The target is a carbohydrate kinase PfkB domain-containing protein from Eubacteriales.

Target sequence: MPVYTCAGCHLKSPFLNSTIRVKNVTGRKRRPIQRNGGLFLTQPYIAGIGGANVDIHGQSFAPLIMRDSNPGRLHLSMGGVMRNILDNLTRLGEACQIVTAVGDDAYGQMLRTGCQALGMGTEGMLTRPGHSSSTYISIMDSAGDMLVAMSDMRILTEMDEGFVAGQLELLNGAELVVCDGNLSASALNYLTAHCTAPLCVDPVSTTWARKLVPILGRFDTIKPNRLEMEILADMPIATEEDLEEACTRVLAAGVRRVFVSLGADGIYYKGPGGSIHRRSRRFDQMVNATGAGDATMAGILHATRKGLSESEILDWALGAGLVAISGKDTINPDMSEEAIHQMIKEYVK

Starting minibinder sequence: ESMKERALKNLQKTFKLSEEMQKELLEIYDKYLGNGKKMTEKEQEEFAEEIQKVFKKYGVSDSSAFLFLSVFFSILGSDLALEFFLKYLKAISS

A model of the two together, with the target as the first chain:
């Protein structure tokens, strides 16, 4: 399957570029390509601002003995909602720039090196001396059930208004910007008030979705689950009629498109052309649902960049989610356009 | 170009490996991972040993080698990352 979303772009100095974009795939004017930190970007890119962390997962060989050392298997991997979305996008062939904060520690070095190895631009990945990189540790019993987890995400406080302001040139040069709820309310308010590229957001959780309510209409695209959508629309959602009303409220606030993820019930979409409830056939190859939302967002963004119809974007969103859940890892290492096409063919059409 | 090939090329660039070292690493890659080949457990040990020898030959520190390999196999999937790391530790202790 050909990849055509990365057409040639204007090669100009960011501040001397007189070229005016007429339109991008979202109907908004596309910004001239800008130099970022001495890097001269020659092609359209997606910028993502949000969380990146190192995940440590342990599983005991035997039933856990509390308050004791338990022999087991440890696994370390790269995570974070924004890093995961961009990871999927780079595997789909998109040029991506990650905007985040990492510590001056071994985990920060791993995150930077990993994003570089995937092919992401890391000029917006700033090292914060004296801070620890975000980490998440989960311990599972021998049956694989999570017993306890701990997170250290204190570095997120470094992603404040000043951090966003320092990255605006990179963000405003992007064709699309995706952000997540890891950003503080003040950082999100600043970002949404000053970013000139179309903004897409992953609420991440019901708690963090509340931060989006005062600024809801500033987003082009939102991908909530049902519970997050209840918060954004300020109503309970039990029926498809409730979904339609909730989507109508969100669009009335100024959002151009909303994709409500419904797990096994697919995606309920509303945009300028109306509402679509896209479902898949029953999927019998589920291995791990972790990361499905991140892959779904990547599918939406990739299909949007390709200029596909809203119906096709939904196919890609569902297909990407199915690829993710068919593998054991948060990022399916086989994620690709071909893998998505195969899922669409088998389970969506 | 597969994600495995792209990750390997980007890591070699990130670590600023010499062209000679890059060629040797690519030959090892082709031997064990070319054409989408999956490694047996014994092949994983041999791969780790061959990679470690190249890093030692070119004077790359053990910490840089660990970072390189840890990232590379994290990108390839969780089943390979820890097992390869342990096999690599075995190789450097010999």
């Amino acid at each position: 399957m050909p990849v055509y979303t990365c057409a040639g772009c204007h090669l100009k100095s960011p501040f001397l570029n007189s070229t005016i974009r007429v339109k991008n795939v979202t109907g908004r004017k596309r910004r001239p390509i800008q130099r970022n930190g001495g890097l001269f970007l020659t092609q359209p890119y997606i910028a993502g601002i949000g969380g990146a962390n190192v995940d440590i997962h342990g599983q005991s060989f035997a039933p856990l003995i509390m308050r004791d050392s338990n022999p087991g298997r440890l696994h370390l991997s790269m995570g974070g909602v924004m890093r995961n979305i961009l990871d999927n996008l780079t595997r789909l062939g998109e040029a991506c720039q990650i905007v985040t904060a990492v510590g001056d520690d071994a985990y920060g070095q791993m995150l930077r090196t990993g994003c570089q190895a995937l092919g992401m631009g890391t000029e917006g990945m700033l090292t914060r001396p004296g801070h620890s990189s975000s980490t998440y540790i989960s311990i599972m019993d021998s049956a694989g059930d999570m017993l306890v987890a701990m997170s250290d995400m204190r570095i997120l406080t470094e992603m404040d208004e000043g951090f966003v302001a320092g990255q605006l040139e990179l963000l405003n040069g992007a064709e699309l910007v995706v952000c997540d709820g890891n950003l503080s309310a003040s950082a999100l308010n600043y970002l949404t008030a000053h970013c000139t590229a179309p903004l897409c957001v992953d609420p991440v959780s019901t708690t963090w979705a509340r931060k989006l309510v005062p600024i809801l209409g500033r987003f082009d695209t939102i991908k909530p689950n049902r519970l997050e959508m209840e918060i954004l629309a300020d109503m309970p959602i039990a029926t498809e009629e409730d979904l339609e009303e909730a989507c109508t409220r969100v669009l009335a606030a100024g959002v151009r498109r909303v994709f409500v993820s419904l797990g096994a019930d697919g995606i309920y979409y509303k945009g300028p052309g109306g509402s679509i409830h896209r479902r898949s056939r029953r999927f019998d190859q589920m291995v791990n649902a972790t990361g499905a939302g991140d892959a779904t967002m990547a599918g939406i963004l990739h299909a949007t960049r390709k200029g596909l119809s809203e119906s096709e974007i939904l196919d890609w969103a569902l297909g990407a989610g199915l690829v993710a859940i068919s593998g054991k890892d948060t990022i399916n290492p086989d994620m690709s356009e071909e893998a998505i096409h195969q899922m669409i063919k088998e389970y969506v059409k | 170009e597969s994600m495995k090939e792209r990750a390997l090329k980007n890591l070699q660039k990130t670590f600023k490996l010499s062209e000679e070292m890059q060629k040797e690493l690519l030959e090892i890659y082709d031997k064990y991972l070319g054409n989408g080949k999956k490694m047996t457990e014994k092949e994983q040990e041999e791969f780790a040993e061959e990679i470690q020898k190249v890093f030692k030959k070119y004077g790359v520190s053990d910490s840089s080698a660990f970072l390189f390999l840890s990232v590379f196999f994290s990108i390839l999937g969780s089943d390979l990352a820890l097992e390869f790391f342990l096999k690599y530790l075995k190789a450097i202790s010999s």

Every structure here, and every gain, loss or lack of change, is a computational estimate rather than a measurement.

What does Leu67→Lys do, given that binder Leu67, in helix 4, packs against target Gln109, Met110 and Thr113? The variant ranks lower than the starting design, which remains the reference. It has no reliable pose from which to read contacts, but a charge is probably a poor substitute for leucine on this partly nonpolar helix face.

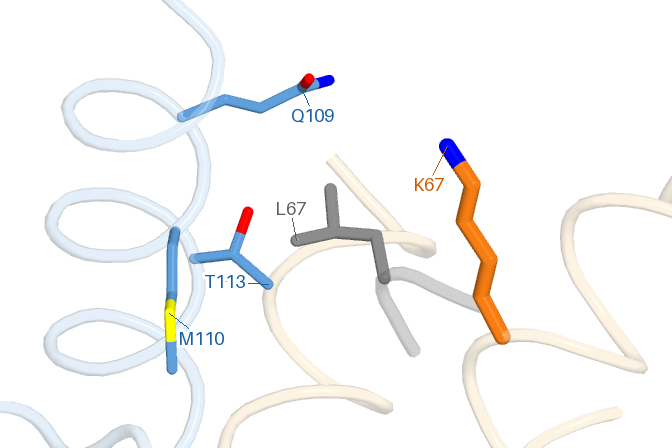
Leu67→Lys overlaid on the reference pose beside target Gln109, Met110 and Thr113, with the old side chain gray, the new one orange and target residues blue. The close-ups each come from a single predicted structure, whose polar contacts are dashed; a bond that most other predictions lack is treated as absent in the text.

Binder Leu11, in helix 1, rests on target Ala117, and Leu82, in helix 5, on target Leu74. What follows from Leu11→Met with Leu82→Met? The pair greatly underperforms in silico and is dropped. The model cannot place this binder with confidence. Longer, more flexible methionines may fit poorly, though either mutation could be responsible.

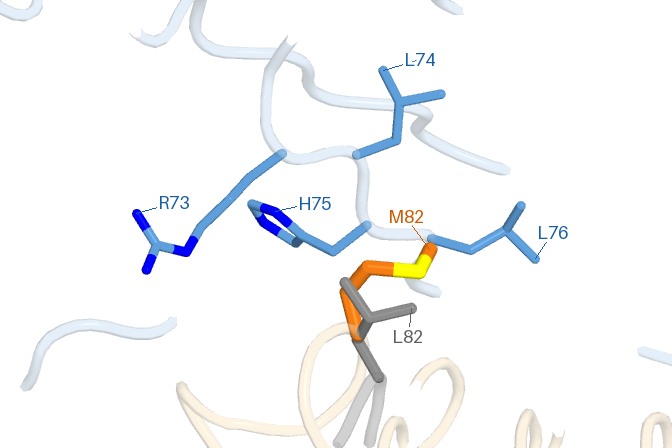
Leu82→Met with target Arg73, Leu74, His75 and Leu76.

How does Arg6→Lys with Leu67→Glu fare, when binder Arg6, in helix 1, hydrogen-bonds to the backbone of target Thr90 and Leu67 lies on target Gln109, Met110 and Thr113? It ranks far lower, so the reference stays. Again no dependable pose emerges. Both charges tried at 67 now accompany losses, suggesting a preference for nonpolar side chains, although Lys6 could contribute here.

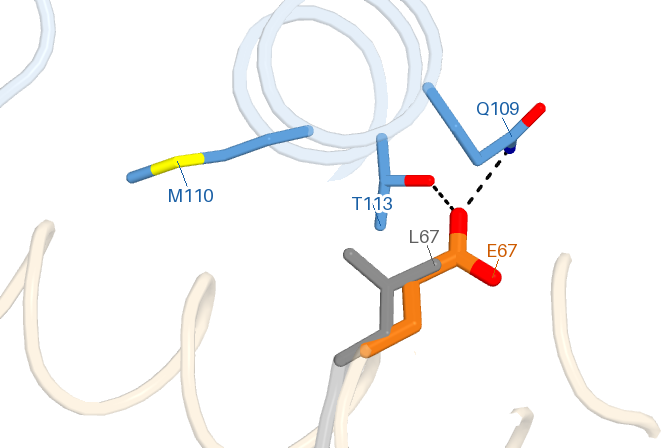
Leu67→Glu with target Gln109, Met110 and Thr113.

What if Leu82→Ala alone shortens the binder side chain that lies against target Leu74? This variant outperforms the reference by a wide margin in silico and replaces it. Ala82 only grazes target Leu74 and Leu76, and the pose shifts. Binder Arg6 gains hydrogen bonds to the backbones of target Glu94 and Gly119 and packs on Ala95, while binder Asn10 loses its contacts with target Ala117. A small side chain probably lets the binder settle more comfortably against the target's strand.

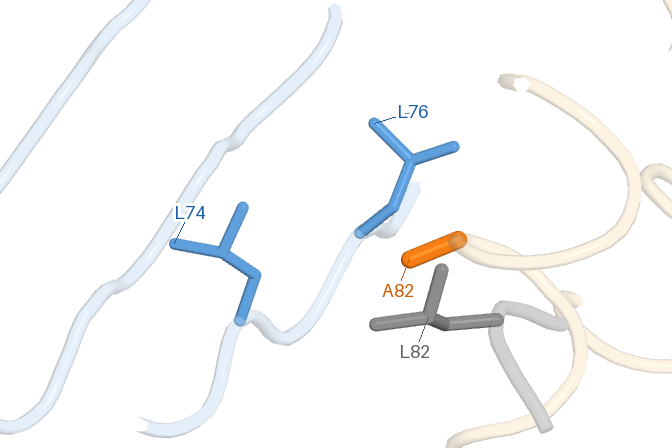
Leu82→Ala, with the earlier binder overlaid on the new pose, beside target Leu74 and Leu76.

Binder Ile75, in helix 4, packs on target Ala117 and Leu118 and makes a backbone hydrogen bond to Arg91. Binder Phe85, in helix 5, covers target Leu76, Ala106, Tyr107 and Met110. What comes of Ile75→Trp with Phe85→Leu? The combination is predicted to destabilize the complex severely and is discarded. Trp75 keeps the hydrogen bond and Leu118 but trades Ala117 for packing on Arg91, while Leu85 no longer reaches Ala106 or Tyr107. The pose shifts, Ala82 packs on target Leu76, and Arg6 loses its recent gains. Excess bulk at 75, too little at 85, or both could explain the loss.

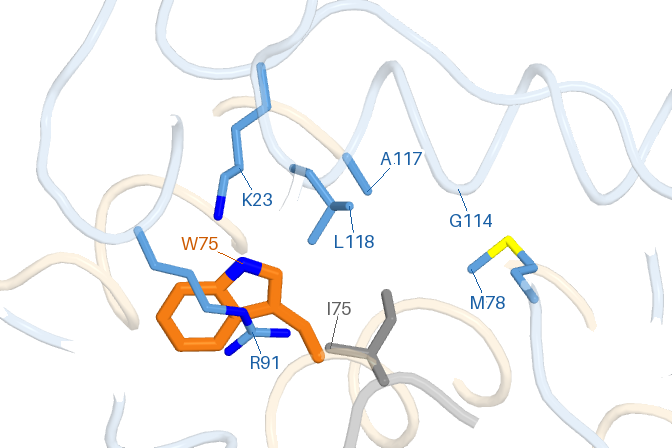
Ile75→Trp with target Met78, Arg91, Gly114, Ala117 and Leu118 among the residues drawn.

Neither binder Glu19, in helix 2, nor Val60, in a loop, touches the target consistently. What is the effect of Glu19→Asp with Val60→Lys? The variant ranks higher and becomes the reference. The new residues make no lasting contact either. However, binder Asn10 regains target Ala117 and binder Thr14 packs on target Gln116, while Arg6 gives up target Glu94, Ala95 and Gly119. The effect seems indirect, and the contacts do not reveal which mutation matters.

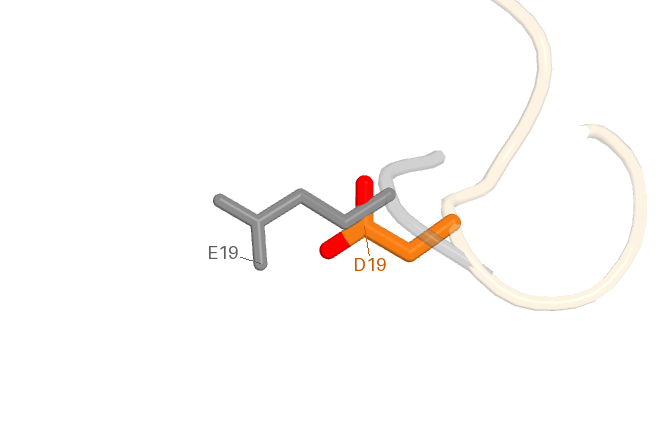
Glu19→Asp, with no target residue near enough to be drawn.

What happens when Phe15→His alters the ring in binder helix 1 that packs on target Thr113? The variant underperforms in silico, and Phe15 is kept. His15 merely brushes Thr113, and neighboring Thr14 loses target Gln116. The smaller, more polar ring likely supports this stretch of helix less well.

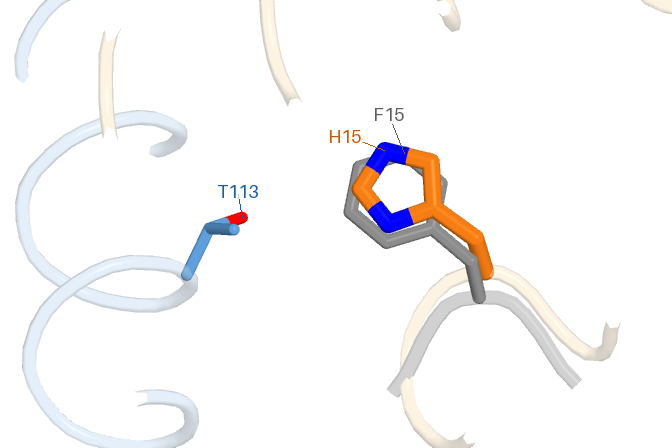
Phe15→His with target Thr113.

Also in binder helix 1, Lys4 has no consistent target contact and Thr14 leans on target Gln116. Where does Lys4→Pro with Thr14→Val rank? It ranks higher, and both mutations enter the reference. Pro4 makes no steady contact, and Val14 still packs on Gln116. Swapping a hydroxyl for a methyl may suit the nonpolar part of the glutamine, and proline is often tolerated in a helix's first turn, but neither mutation can be credited alone.

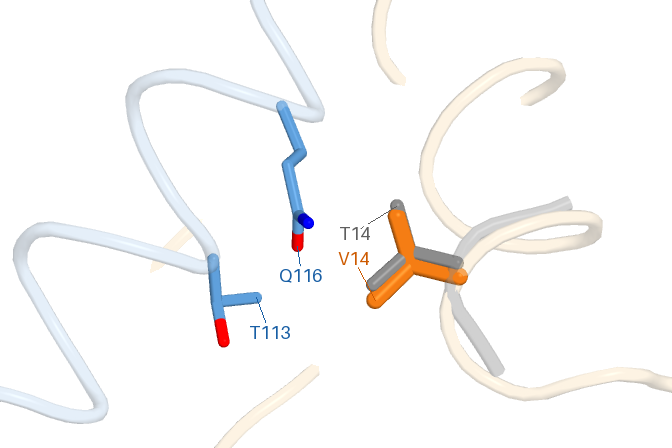
Thr14→Val with target Thr113 and Gln116.

In binder helix 4, Ser74 lightly touches target Ser77, Met78 and Met110, and Leu76 skims target Pro333. How does Ser74→His with Leu76→Met compare? Its rank is essentially unchanged, and the reference stands. His74 packs on Ser77 and Met78 and hydrogen-bonds to the Met78 backbone, while Met76 remains marginal to Pro333. Binder Asp79 loses a hydrogen bond to target His75, so gains and losses may cancel.

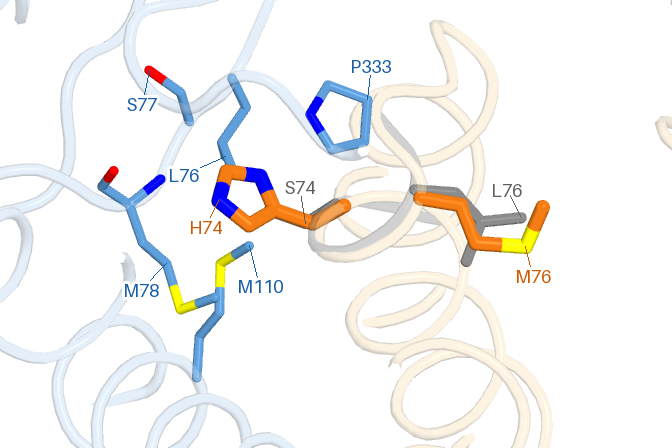
Ser74→His and Leu76→Met with target Leu76, Ser77, Met78, Met110 and Pro333.

Binder Val71, in helix 4, sits on target Thr113 and Gly114, and Tyr88, in helix 5, on target Ala106. What results from Val71→Leu with Tyr88→Asn? The variant ranks much lower and is set aside. Leu71 adds packing on target Met110, but Asn88 has no stable contact. Binder Phe85 also loses Ala106, and Asp79 its bond to target His75. Removing the aromatic ring may loosen helix 5, or the larger leucine may push the binder off the shallow surface at Gly114.

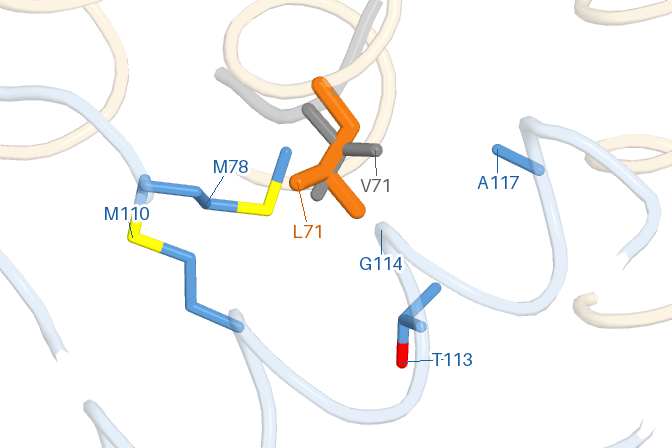
Val71→Leu with target Met78, Met110, Thr113, Gly114 and Ala117.

What about Asn10→Leu with Val14→His, where binder Asn10 both packs on target Ala117 and hydrogen-bonds to its backbone, and Val14 contacts target Gln116? These mutations are predicted to destabilize the complex and are not retained. Leu10 keeps the packing, but its side chain cannot hydrogen-bond. His14 bonds to target Thr113 and Gln116 and packs on Thr113. Binder Arg6 moves its bond from the backbone of target Thr90 to that of Leu118, and binder Met3 loses Thr90. The new bonds apparently fail to repay the disturbance to helix 1.

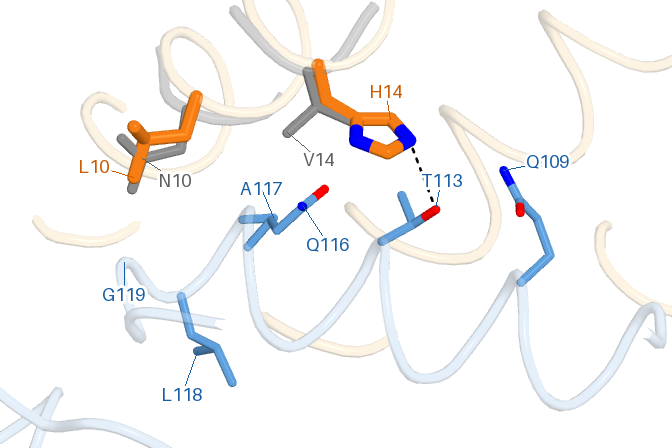
Asn10→Leu and Val14→His with target Gln109, Thr113, Gln116, Ala117, Leu118 and Gly119.

Binder Ala7 just reaches target Ala117, the residue that Asn10 packs on and bonds to. How does Ala7→Met with Asn10→Leu perform? It underperforms heavily in silico, leaving the reference in place. Met7 packs on target Leu118 and Leu10 on Ala117, without the hydrogen bond. Binder Met3 and Arg6 both lose target Thr90, and Ile75 loses Ala117. Both Leu10 variants give up the same helix 1 contacts, which points toward a role for asparagine, and crowding by Met7 may deepen the loss.

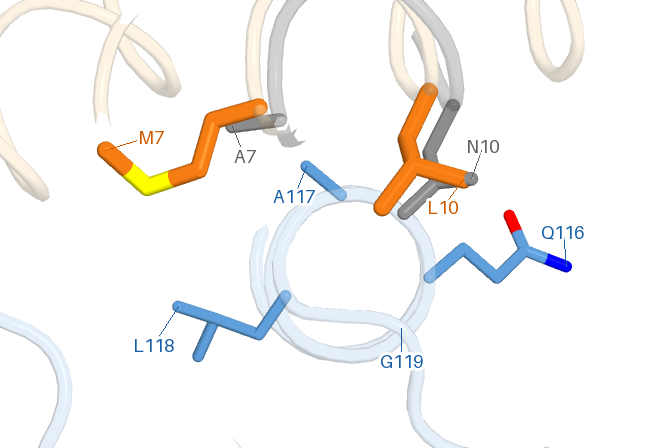
Ala7→Met and Asn10→Leu with target Gln116, Ala117, Leu118 and Gly119.

What does Arg6→Lys do by itself, given binder Arg6's hydrogen bond to the backbone of target Thr90? The variant ranks about level with the reference and is not adopted. Lys6 makes only glancing contact with target Thr90, Ala117, Leu118 and Gly119, while binder Ala7 now packs on Ala117. The bond thus looks dispensable. This suggests that Glu67 drove the earlier loss in combination with Lys6, although the reference differed then.

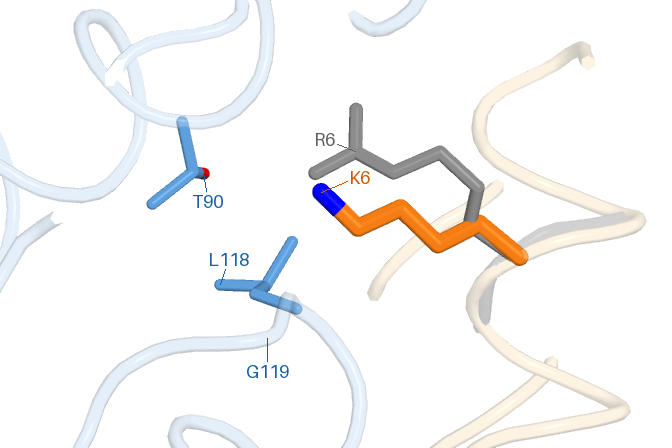
Arg6→Lys with target Thr90, Leu118 and Gly119.

What is the outcome of Ile75→Trp with Phe85→Val, where binder Ile75 meets target Arg91, Ala117 and Leu118, and Phe85 spans target Leu76, Ala106, Tyr107 and Met110? The variant ranks far below the reference and is dropped, with no trustworthy pose to inspect. Both Trp75 variants also shrink residue 85, so crowding at one site cannot be separated from lost packing at the other.

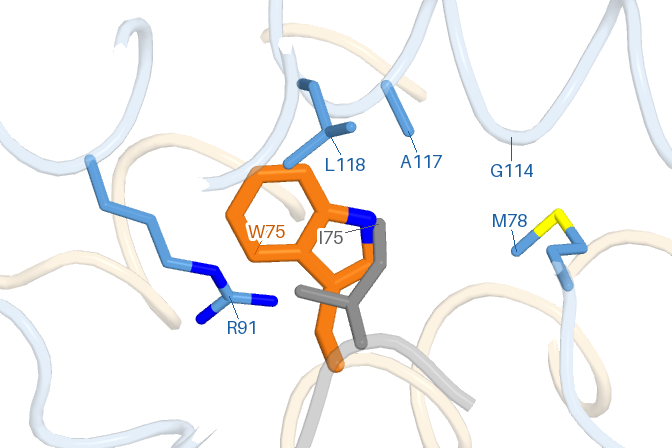
Ile75→Trp with target Met78, Arg91, Gly114, Ala117 and Leu118.

The best design overall carries Lys4→Pro, Thr14→Val, Glu19→Asp, Val60→Lys and Leu82→Ala. It ranks far higher than the start and has a confidently predicted interface.

Final sequence: ESMPERALKNLQKVFKLSDEMQKELLEIYDKYLGNGKKMTEKEQEEFAEEIQKVFKKYGKSDSSAFLFLSVFFSILGSDLAAEFFLKYLKAISS

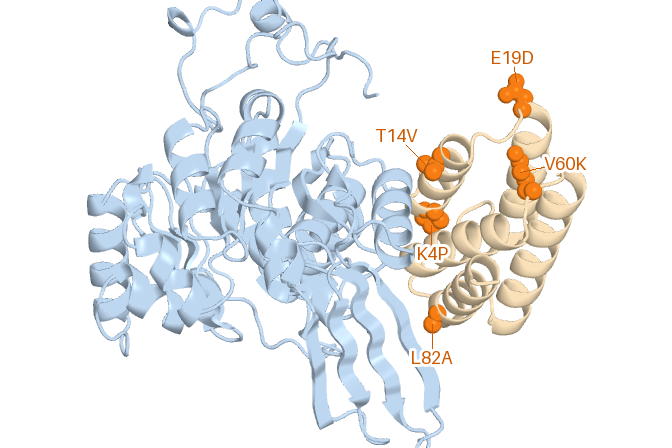
The final complex, with the target pale blue, the binder pale orange and side chains that differ from the start shown as orange spheres.

The predictions favor a binder that lays mostly nonpolar side chains along the target helix from Ala106 to Leu118. Binder Leu67, Val71 and Ile75 supply these from helix 4, joined by Met3, Leu11, Val14 and Phe15 from helix 1 and the aromatic Phe85 and Tyr88 from helix 5. The clearest gain comes from a small residue at 82, which in the final model nestles against target Leu74, His75 and Leu76.

Among polar contacts, the predictions favor keeping binder Asn10 bonded to the backbone of target Ala117, whereas position 6 accepts arginine or lysine. Binder Asp79 bonds to target His75 and Lys38 forms a salt bridge with target Asp334, but neither is tested by mutation.

The predictions disfavor charge at 67 and histidine at 15. On evidence from paired mutations only, they also argue against added bulk at 7, 71 and 75, methionines at 11 and 82, and removal of the rings at 85 and 88. Fit appears to matter more than added contacts, which bring no predicted benefit in the variants where established ones are lost to make way for larger side chains.